# Swaps at the interface of a small binder for a DsbA family oxidoreductase

The target is a DsbA family oxidoreductase from Eubacteriales.

Target sequence: MMKLEIYFDYLCEYCEMGWRHWRELLPGYPLITPVWRPCEAHPRASEPYYGRHSDLAIQGMLLLQEQGGDVAAYNDLIFQAAWHGGKNIEDPALLAHYGAMCGVSEPVFYEAVRGGRYQAALEAANHHAWGRLGVPAVPSYLAENGRRLDARLGIGVPKAQFKQFLEELSRTNGT

Starting binder sequence: MSTEERYQEVLETAFEQDFDDEQVRALLEANGLTAAIDDAVEQIRMLVRVLRNQGITELDPDSPGAQEFFRYFAAQQ

Modelled complex:
């Protein structure tokens, strides 16, 4: 059993590509367990705050994680909504609807997200990814054994690279 | 024409004419760019989407992202 940290932002195009790869490939590697590490790719600390934001969607994920909800299902709903459903993932009512599907009642989810209950946890997640770990871009993959695969400008992480990375983790863990 | 230049022409054509997956694949095949073709189709479609979402109306083939894309996929050949 090997933990694989996946650093991502719901609103990053290359993370949407990565999400499709995770959904397809991870079931073939049952000994690799994803650990979801959401972070805000834009704006980073040095950027002006503008445009669409994933902050409430991330706080919703952190609530589900704390409460033992279905985080993987929630991630699927958010990526689908943002990129293929034409939905506004900044809307706390939408997020609460998805939260209820994933194991936290709609009123509890809505109040927590709208009220910023997980704002400090989000800031810590951002600092962990961009500050302490120094992730250069997302998606990025950090295995428990220290192996790492980072997105590159203009290509993200191609599916073949991610598949090869999973294969290598399986071989290393089995020796 | 170099392999990188062939990828550039495919990306420019797919961007200009708003190609779907099958059209991108056919153009890659017509240019002999068959290695890693599933990844190339996916990433050309994604790059077009990214550029359109940014309001870009003309591809800059000299941008660092475009150059990294051409270099990566040319190396798969």
């Amino acid at each position: 059993m090997m933990k694989l940290e996946i650093y991502f932002d719901y609103l990053c195009e290359y993370c949407e590509m990565g999400w499709r790869h995770w959904r397809e490939l991870l079931p073939g590697y049952p000994l690799i367990t994803p650990v979801w590490r959401p972070c805000e790719a834009h704006p980073r600390a040095s950027e002006p705050y503008y445009g669409r934001h994933s902050d409430l969607a991330i706080q919703g994920m952190l609530l589900l994680q704390e409460q033992g909800g279905d985080v993987a299902a929630y991630n699927d709903l958010i990526f689908q909504a943002a990129w293929h459903g034409g939905k506004n993932i900044e809307d706390p009512a939408l997020l609460a609807h998805y939260g209820a599907m994933c194991g936290v009642s709609e009123p509890v989810f809505y109040e927590a997200v709208r009220g910023g209950r997980y704002q400090a946890a989000l800031e810590a997640a951002n600092h962990h990814a961009w500050g302490r770990l120094g992730v250069p871009a997302v998606p990025s993959y950090l295995a428990e054994n220290g192996r790492r695969l980072d997105a590159r400008l203009g290509i993200g992480v191609p599916k073949a690279q991610f598949k090869q990375f999973l294969e290598e983790l399986s071989r290393t863990n089995g020796t | 024409m170099s392999t990188e230049e062939r990828y550039q022409e495919v990306l420019e054509t797919a961007f200009e004419q708003d190609f779907d997956d099958e059209q991108v694949r056919a153009l890659l095949e017509a240019n002999g760019l068959t290695a890693a073709i599933d990844d190339a189709v996916e990433q050309i479609r994604m790059l077009v989407r990214v550029l359109r979402n940014q309001g870009i109306t003309e591809l800059d083939p000299d941008s660092p992202g475009a150059q990294e894309f051409f270099r990566y996929f040319a190396a798969q050949q």

Every structure described here, and every rise, fall or absence of change in binding, is a computed estimate and not a laboratory measurement.

1. What happens when two neighbors on the binder's helix 4 change together, E68→A/Y72→E? In the working design, which at this point is simply the starting one, the binder's E68 forms a salt bridge with the target's R152, and its Y72 packs against the target's I155 and P158. The double swap underperforms the working design in silico, so neither change is kept. A68 makes only slight contact with the target's L153 and I155. E72 takes over the salt bridge with R152, still touches I155 and adds an H-bond to the target's Q161, but its contact with P158 is gone. A likely reason is that moving the acid to position 72 saves the charge pairing at the expense of an aromatic ring that suits a nonpolar patch. The two swaps come together, so their shares can't be separated.

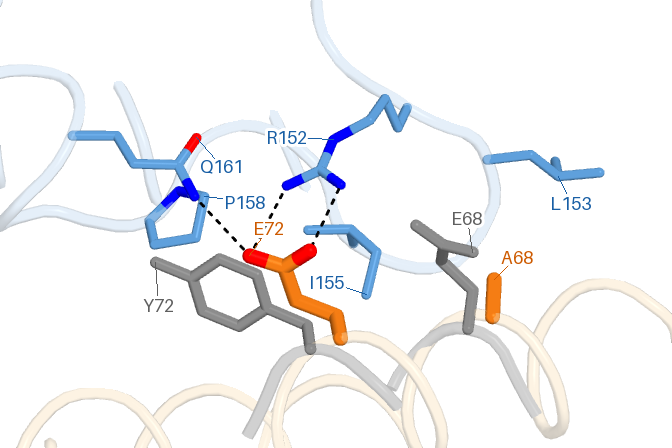
Close-up of E68→A/Y72→E, with the old side chains in gray, the new ones in orange and the target's R152, L153, I155, P158 and Q161 in blue. Dashes in these pictures mark polar contacts in a single prediction; the description keeps to bonds found in a majority of the models.

2. Can the binder's nonpolar contacts take more polar side chains, as in V50→Q/F69→Y? V50 sits on helix 3 and packs against the target's E13, while F69 sits on helix 4 and packs against the target's I155. Together the swaps are predicted to be very harmful, and the working design stays as it was. The model can't place either new side chain with confidence, so there are no new contacts to interpret. Both swaps add polarity where the old residue offered only a nonpolar surface, which may be part of the trouble, but nothing here shows which one matters more.

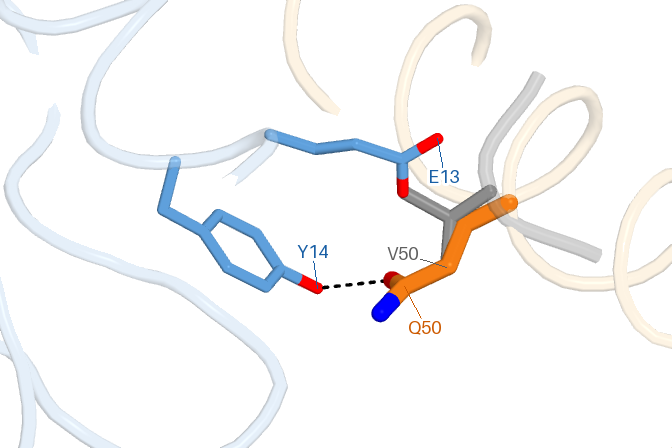
Close-up of V50→Q, with the target's E13 and Y14 drawn.

3. Does a larger aromatic ring do the same job at the binder's position 72? The swap is Y72→W on helix 4, where Y72 packs against the target's I155 and P158. Predicted affinity falls, and Y72 remains in the working design. W72 keeps both of those contacts and also reaches the target's Q161, while the binder's E68 now packs on I155 as well. The list of contacts grows, then, and doesn't account for the loss. One possibility is that the bulkier ring fits less comfortably, even though it touches the same residues.

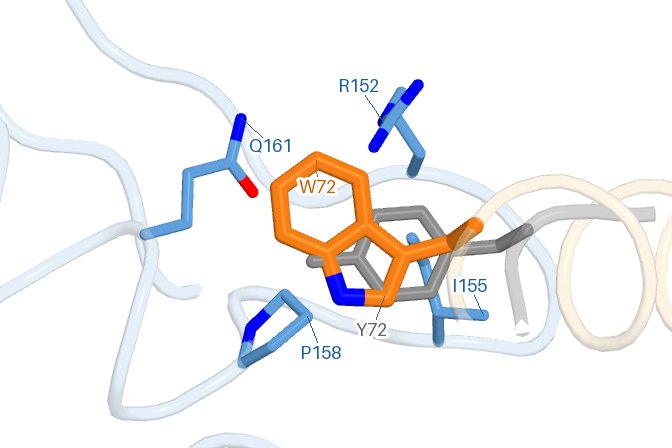
Close-up of Y72→W, with the target's R152, I155, P158 and Q161 drawn.

4. What if one side chain shrinks while another grows slightly, as in M46→T/G65→A? On helix 3, the binder's M46 packs against the target's E13, Y14 and M17. On helix 4, G65 has no side chain to offer and only grazes the target's L153 and G154. This pair outperforms the working design in silico, and both swaps are carried forward. T46 touches the same three target residues as M46 did, and A65 now packs on L153. Elsewhere, the binder's V50 gains contact with Y14, and its E68 with I155. A smaller, more polar residue may suit position 46, which faces a mixed surface of acid, aromatic and nonpolar groups. The pair alone can't say how much each swap contributes.

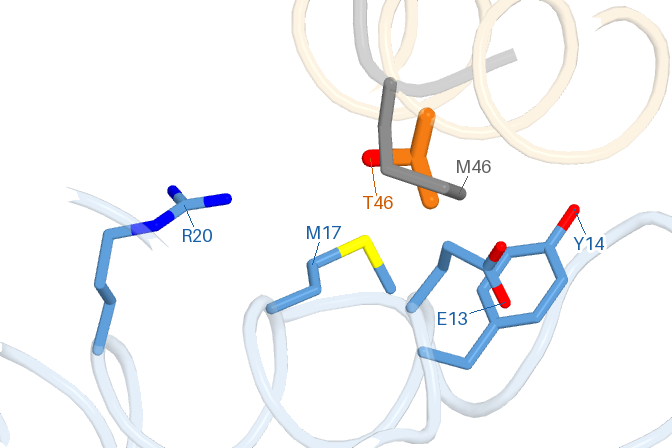
Close-up of M46→T, with the target's E13, Y14, M17 and R20 drawn.

5. How does helix 3 respond to changes at both ends of its contact surface, D39→Y/N53→D? In the working design, the binder's D39 makes an H-bond to the backbone of the target's A160, and its N53 makes an H-bond to the target's E13. The combination is predicted to destabilize the complex severely, and neither swap is retained. Neither new side chain is placed confidently, so the contacts offer no explanation. Charge suggests one: D53 would bring a second acid toward E13, and like charges repel. The much larger Y39 could also contribute, and the step doesn't distinguish between them.

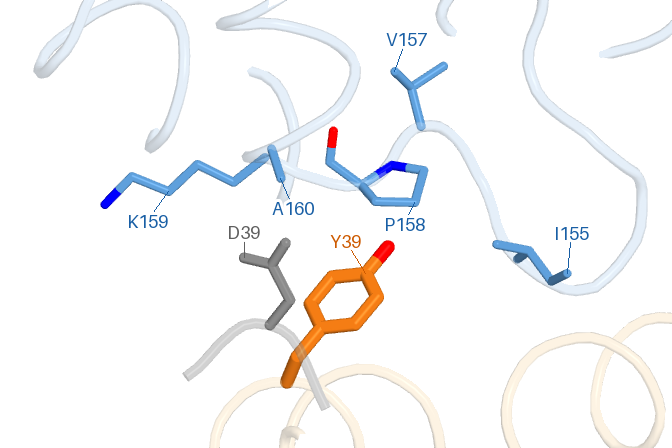
Close-up of D39→Y, with the target's I155, V157, P158, K159 and A160 drawn.

6. Is there room for a bigger ring at the binder's position 69? Here F69→W is the only change. F69, on helix 4, packs against the target's I155. The swap is strongly harmful by prediction, and F69 stays. W69 makes only faint contact with I155 and with the neighboring G154 of the target, so a larger side chain ends up with a weaker hold. The probable reason is size: the space that accepts phenylalanine seems not to accept tryptophan.

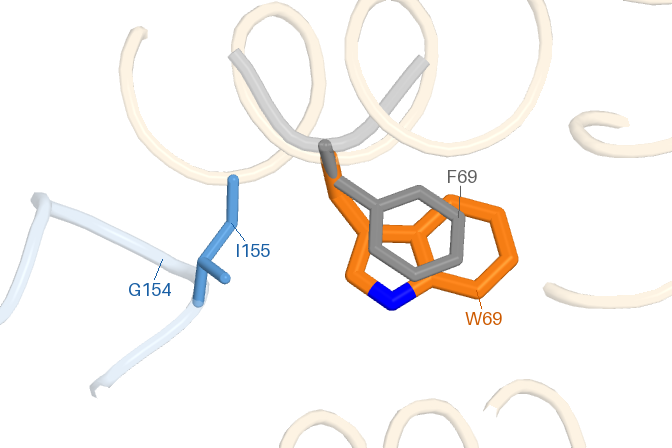
Close-up of F69→W, with the target's G154 and I155 drawn.

7. Would a longer, more polar side chain make better use of position 46? The step is T46→Q/V48→A, both on the binder's helix 3. T46 packs against the target's E13, Y14 and M17, whereas V48 has no steady contact with the target. The result is predicted to be harmless but no improvement, so the working design keeps T46 and V48. Q46 holds on to all three packing contacts and adds H-bonds to the backbone of E13 and to the target's E16 and R20. A48 still has no steady contact. Extra H-bonds on paper don't guarantee a gain, perhaps because polar groups must give up water to form them.

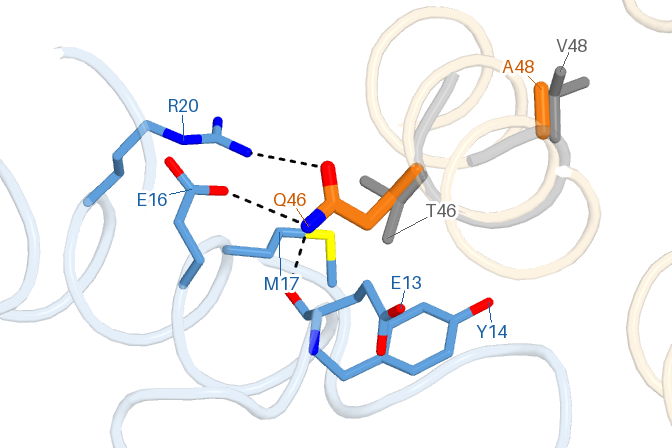
Close-up of T46→Q/V48→A, with the target's E13, Y14, E16, M17 and R20 drawn.

8. How much depends on the binder's D39, if it is replaced by a residue whose side chain can't form H-bonds? The swap is D39→P on helix 3, and D39 makes an H-bond to the backbone of the target's A160. Predicted affinity barely moves, and the working design is unchanged. P39 has no steady contact with the target, and the binder's Q43 and E68 both lose their packing on the target's I155. That so much contact can go at so little predicted cost suggests that the H-bond from D39 contributes little overall.

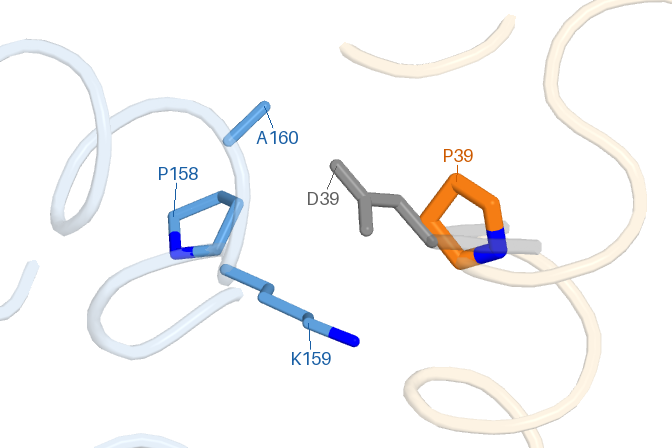
Close-up of D39→P, with the target's P158, K159 and A160 drawn.

9. What does the methyl group at position 65 contribute? A65→G removes it, returning this helix 4 position to the starting residue while T46 stays in place. A65 packs on the target's L153. In silico the two versions perform about equally, and A65 is kept. G65 only skims L153 and the target's G154, so the small nonpolar contact is weakened without a visible penalty. This also casts light on step 4: since A65 seems to matter little, the gain there probably came mostly from M46→T.

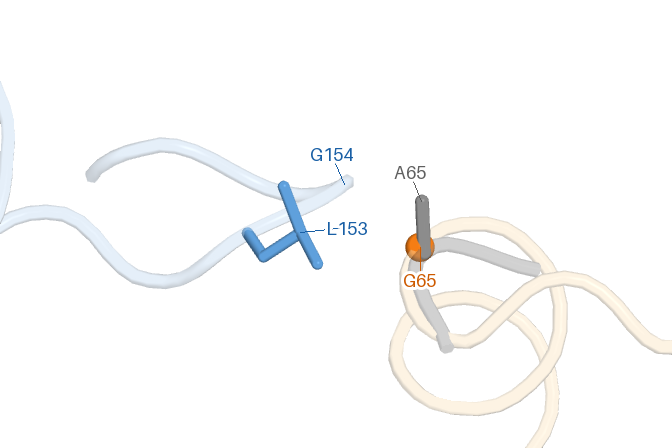
Close-up of A65→G, with the target's L153 and G154 drawn.

10. Can the acid at position 42 be shortened while the side chain at position 53 is removed, as in E42→D/N53→G? The binder's E42, on helix 3, is busy: it packs on the target's M17, R20 and H21, forms a salt bridge with R20 and makes an H-bond to H21. N53, further along the same helix, has its H-bond to the target's E13. Predicted affinity drops sharply, and both original residues stay. D42 keeps the salt bridge with R20 but loses the rest, and G53 has no steady contact. The binder's D39 gains an H-bond to the backbone of the target's K159, which evidently doesn't compensate. The shorter acid may fall short of M17 and H21, though the loss at position 53 could share the blame.

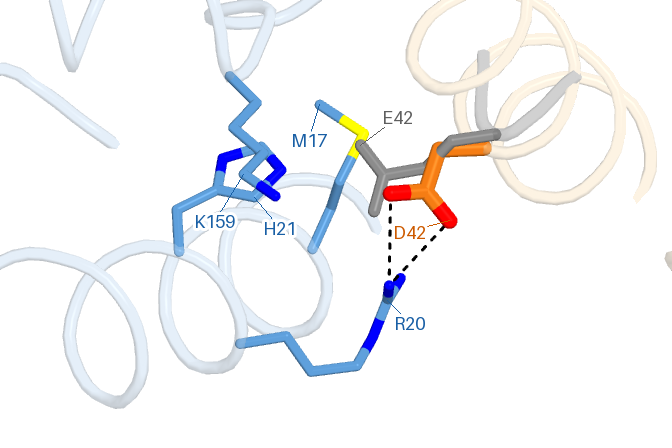
Close-up of E42→D, with the target's M17, R20, H21 and K159 drawn.

11. What if position 42 gives up its charge altogether and a positive charge appears nearby, as in E42→A/L47→K? E42 has the same set of contacts with the target's M17, R20 and H21, while the binder's L47, also on helix 3, only brushes the target's Y14 and G154. The pair is predicted to weaken binding greatly, and it is dropped. A42 retains just a trace of contact with M17. K47 gains an H-bond to the backbone of G154, and D39 picks up contacts with the target's P158 and K159, but T46 loses M17 and E68 loses I155. Removing the acid leaves the positive R20 without its partner, a plausible cause, although L47→K may also play a part.

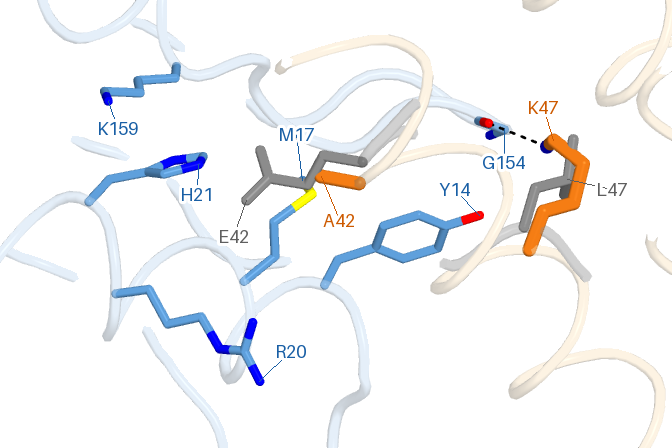
Close-up of E42→A/L47→K, with the target's Y14, M17, R20, H21, G154 and K159 drawn.

12. Does Y72→W behave differently now that the binder carries T46 and A65? In this working design, the binder's Y72 packs on the target's I155, P158 and Q161. The swap again underperforms in silico, and Y72 stays. W72 touches exactly the same three target residues, so the contacts don't explain the fall. As in step 3, the extra bulk of tryptophan is a reasonable suspect, but no more than that.

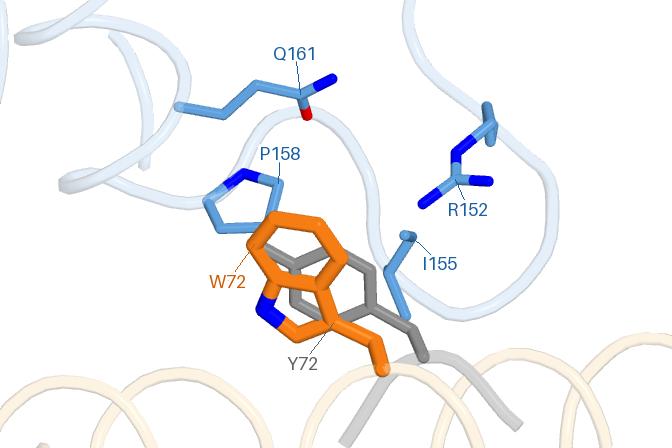
Close-up of Y72→W in the updated working design, with the target's R152, I155, P158 and Q161 drawn.

13. What do a positive charge at position 43 and a nonpolar side chain at position 53 do together? The step is Q43→K/N53→L, on the binder's helix 3. Q43 packs on the target's M17 and I155 and makes an H-bond to the backbone of I155, and N53 makes its H-bond to the target's E13. The double swap is predicted to be harmful, and the working design doesn't change. K43 still packs on M17 and I155 but loses the H-bond. L53 trades its polar link to E13 for packing on the target's W83. Around them, T46 gives up E13 and Y14 for an H-bond to R20, and R49 loses W83. Replacing a polar residue beside the acidic E13 with a greasy one may be costly, but the step can't separate the two swaps.

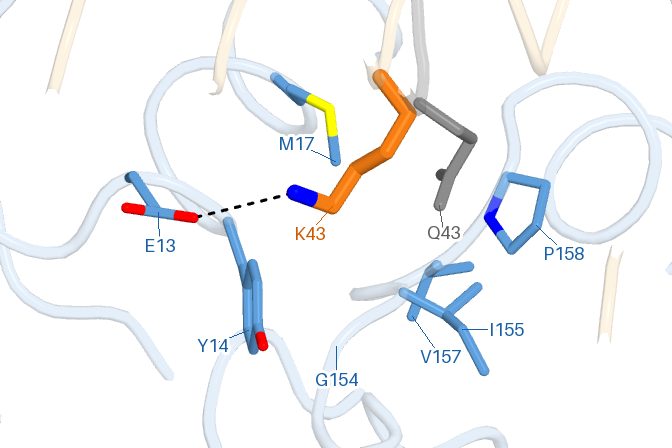
Close-up of Q43→K, with the target's E13, Y14, M17, G154, I155, V157 and P158 drawn.

14. Could a large nonpolar ring replace the acid at the binder's position 42? This time E42→F stands alone, set against E42's packing on the target's M17, R20 and H21, its salt bridge with R20 and its H-bond to H21. The swap is predicted to destabilize the complex badly, and E42 remains. F42 still packs on M17 and R20, but the salt bridge and the H-bond are gone, and so is all contact with H21. With no other swap present, the loss belongs to this position. The likely reason is charge: a phenylalanine can cover R20 but can't neutralize it.

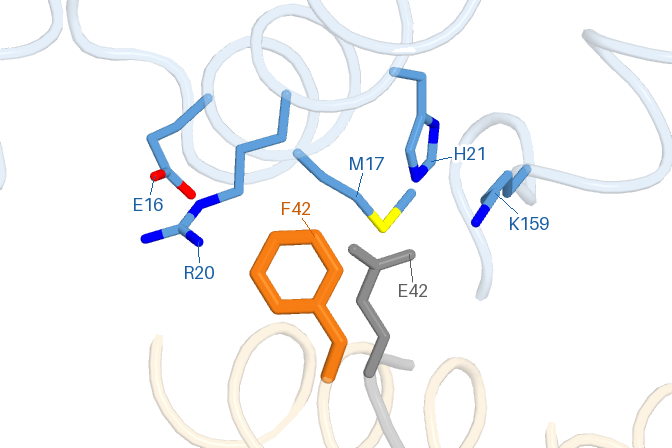
Close-up of E42→F, with the target's E16, M17, R20, H21 and K159 drawn.

15. Does the binder's R49 need its charge? R49→M tests a flexible nonpolar side chain on helix 3. R49 forms a salt bridge with the target's E16 and packs on its W83, but it also lies close to the target's R20, which carries the same charge. Predicted affinity stays about level, and R49 is kept. M49 packs on the target's E13 and W83, while E68 loses its contact with I155. Losing a favorable charge pair and an unfavorable one at the same time may roughly cancel out.

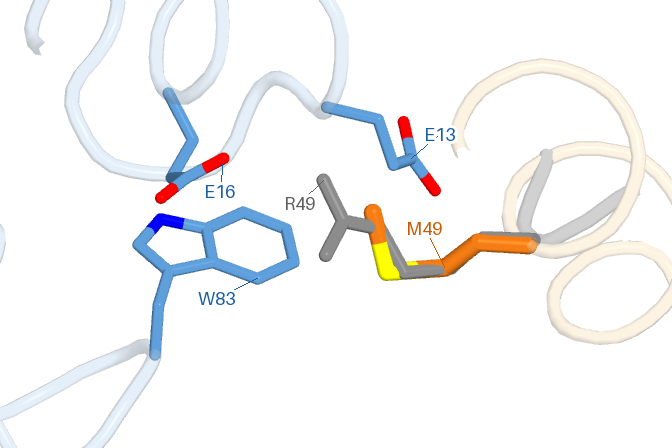
Close-up of R49→M, with the target's E13, E16 and W83 drawn.

16. And does a branched nonpolar side chain give the same answer? R49→L is set against the same salt bridge with the target's E16, the same crowding by its R20 and the same packing on its W83. This swap, too, is predicted to be neutral, and the working design stands. Like methionine, L49 packs on E13 and W83. The same balance of charges gained and lost would fit both results, which suggests that this position tolerates either character.

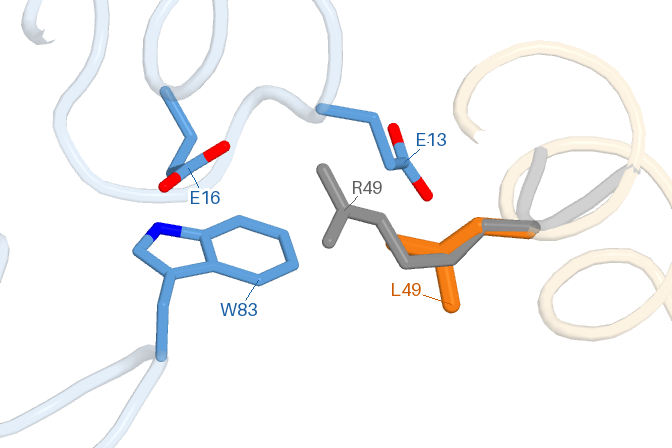
Close-up of R49→L, with the target's E13, E16 and W83 drawn.

17. Can position 42 be polar but uncharged while position 46 becomes smaller still? The step is E42→N/T46→A on the binder's helix 3. E42 brings its salt bridge with the target's R20, its H-bond to H21 and its packing on M17, R20 and H21; T46 packs on the target's E13, Y14 and M17. Together the swaps underperform by a wide margin in silico, and neither is adopted. N42 packs on M17 and makes an H-bond to R20, while A46 touches only Y14. D39 gains contacts with the target's K159, and R49 loses W83. An H-bond to R20 is probably a poor substitute for a full charge pair, though the trimmed position 46 may add to the loss.

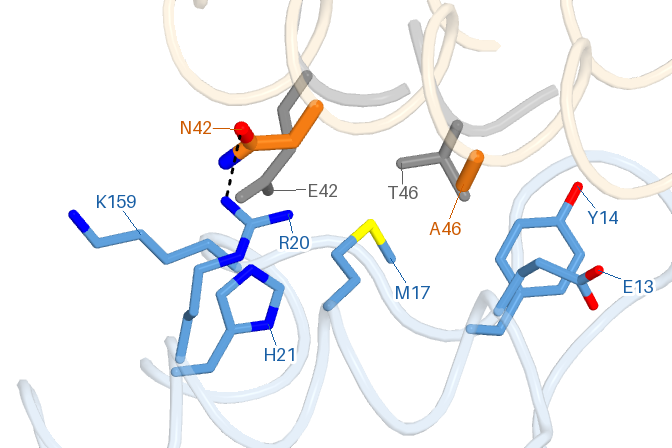
Close-up of E42→N/T46→A, with the target's E13, Y14, M17, R20, H21 and K159 drawn.

18. What happens if the binder's Q43 becomes shorter but keeps the same kind of polar group? Q43→N is a single swap on helix 3, where Q43 packs on the target's M17 and I155 and makes an H-bond to the backbone of I155. Predicted affinity rises, and N43 joins the working design. N43 packs only on M17, having lost both links to I155. Meanwhile D39 packs on the target's P158, and E68 moves its packing from I155 to L153. The direct contacts shrink, so they don't explain the gain; perhaps the smaller side chain simply lets its surroundings settle better.

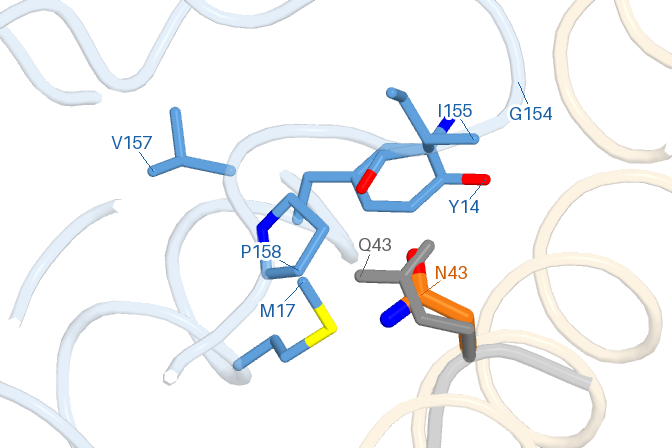
Close-up of Q43→N, with the target's Y14, M17, G154, I155, V157 and P158 drawn.

The best design overall is the one that leaves step 18. It carries Q43→N, M46→T and G65→A, and its predicted affinity is far above that of the starting binder.

Final binder sequence: MSTEERYQEVLETAFEQDFDDEQVRALLEANGLTAAIDDAVENIRTLVRVLRNQGITELDPDSPAAQEFFRYFAAQQ

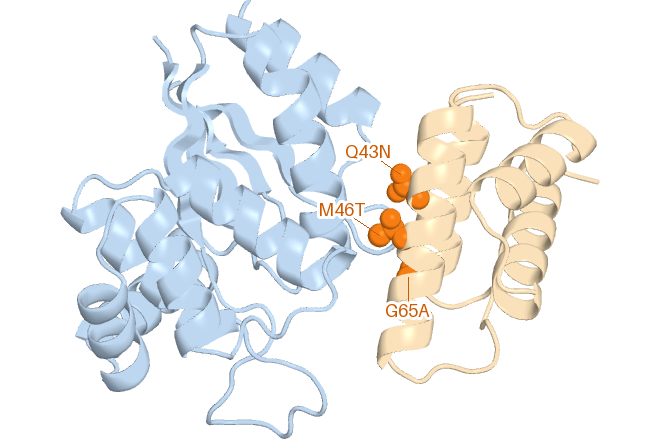
The whole final complex, with the target in pale blue, the binder in pale orange and the side chains that differ from the start shown as orange spheres.

What does this target want from a binder? The predictions favor, above all, a glutamate at the binder's position 42, facing the target's R20, H21 and M17. Every replacement there fares far worse, including phenylalanine on its own; aspartate, alanine and asparagine were each tried alongside another swap. Keeping a negative charge seems necessary but perhaps not sufficient, since the shorter acid also does badly in its pair.

On helix 4, the predictions favor aromatic side chains of the right size against the target's I155 and P158: phenylalanine at 69 and tyrosine at 72. Tryptophan is much worse at 69 and worse at 72, so a bigger ring is best avoided. The acid at 68 pairs with the target's R152, but it was changed only together with Y72, so its own worth remains open.

Between these regions, modest side chains do well. Asparagine at 43 is favored over glutamine, and threonine at 46 probably accounts for most of the gain in its step. Glutamine at 46 appears no better, despite more H-bonds. Asparagine at 53, beside the target's E13, looks worth keeping, because all three swaps there sit in losing pairs, though none was tested alone.

Other positions leave more freedom. Arginine, methionine and leucine perform alike at 49, as do alanine and glycine at 65. Proline is tolerated at 39, while tyrosine there was tried only in a poor pair. The broader lesson is to protect the charge pairing at 42 and the fitted rings at 69 and 72 first, and not to take a longer list of contacts as proof of a better binder.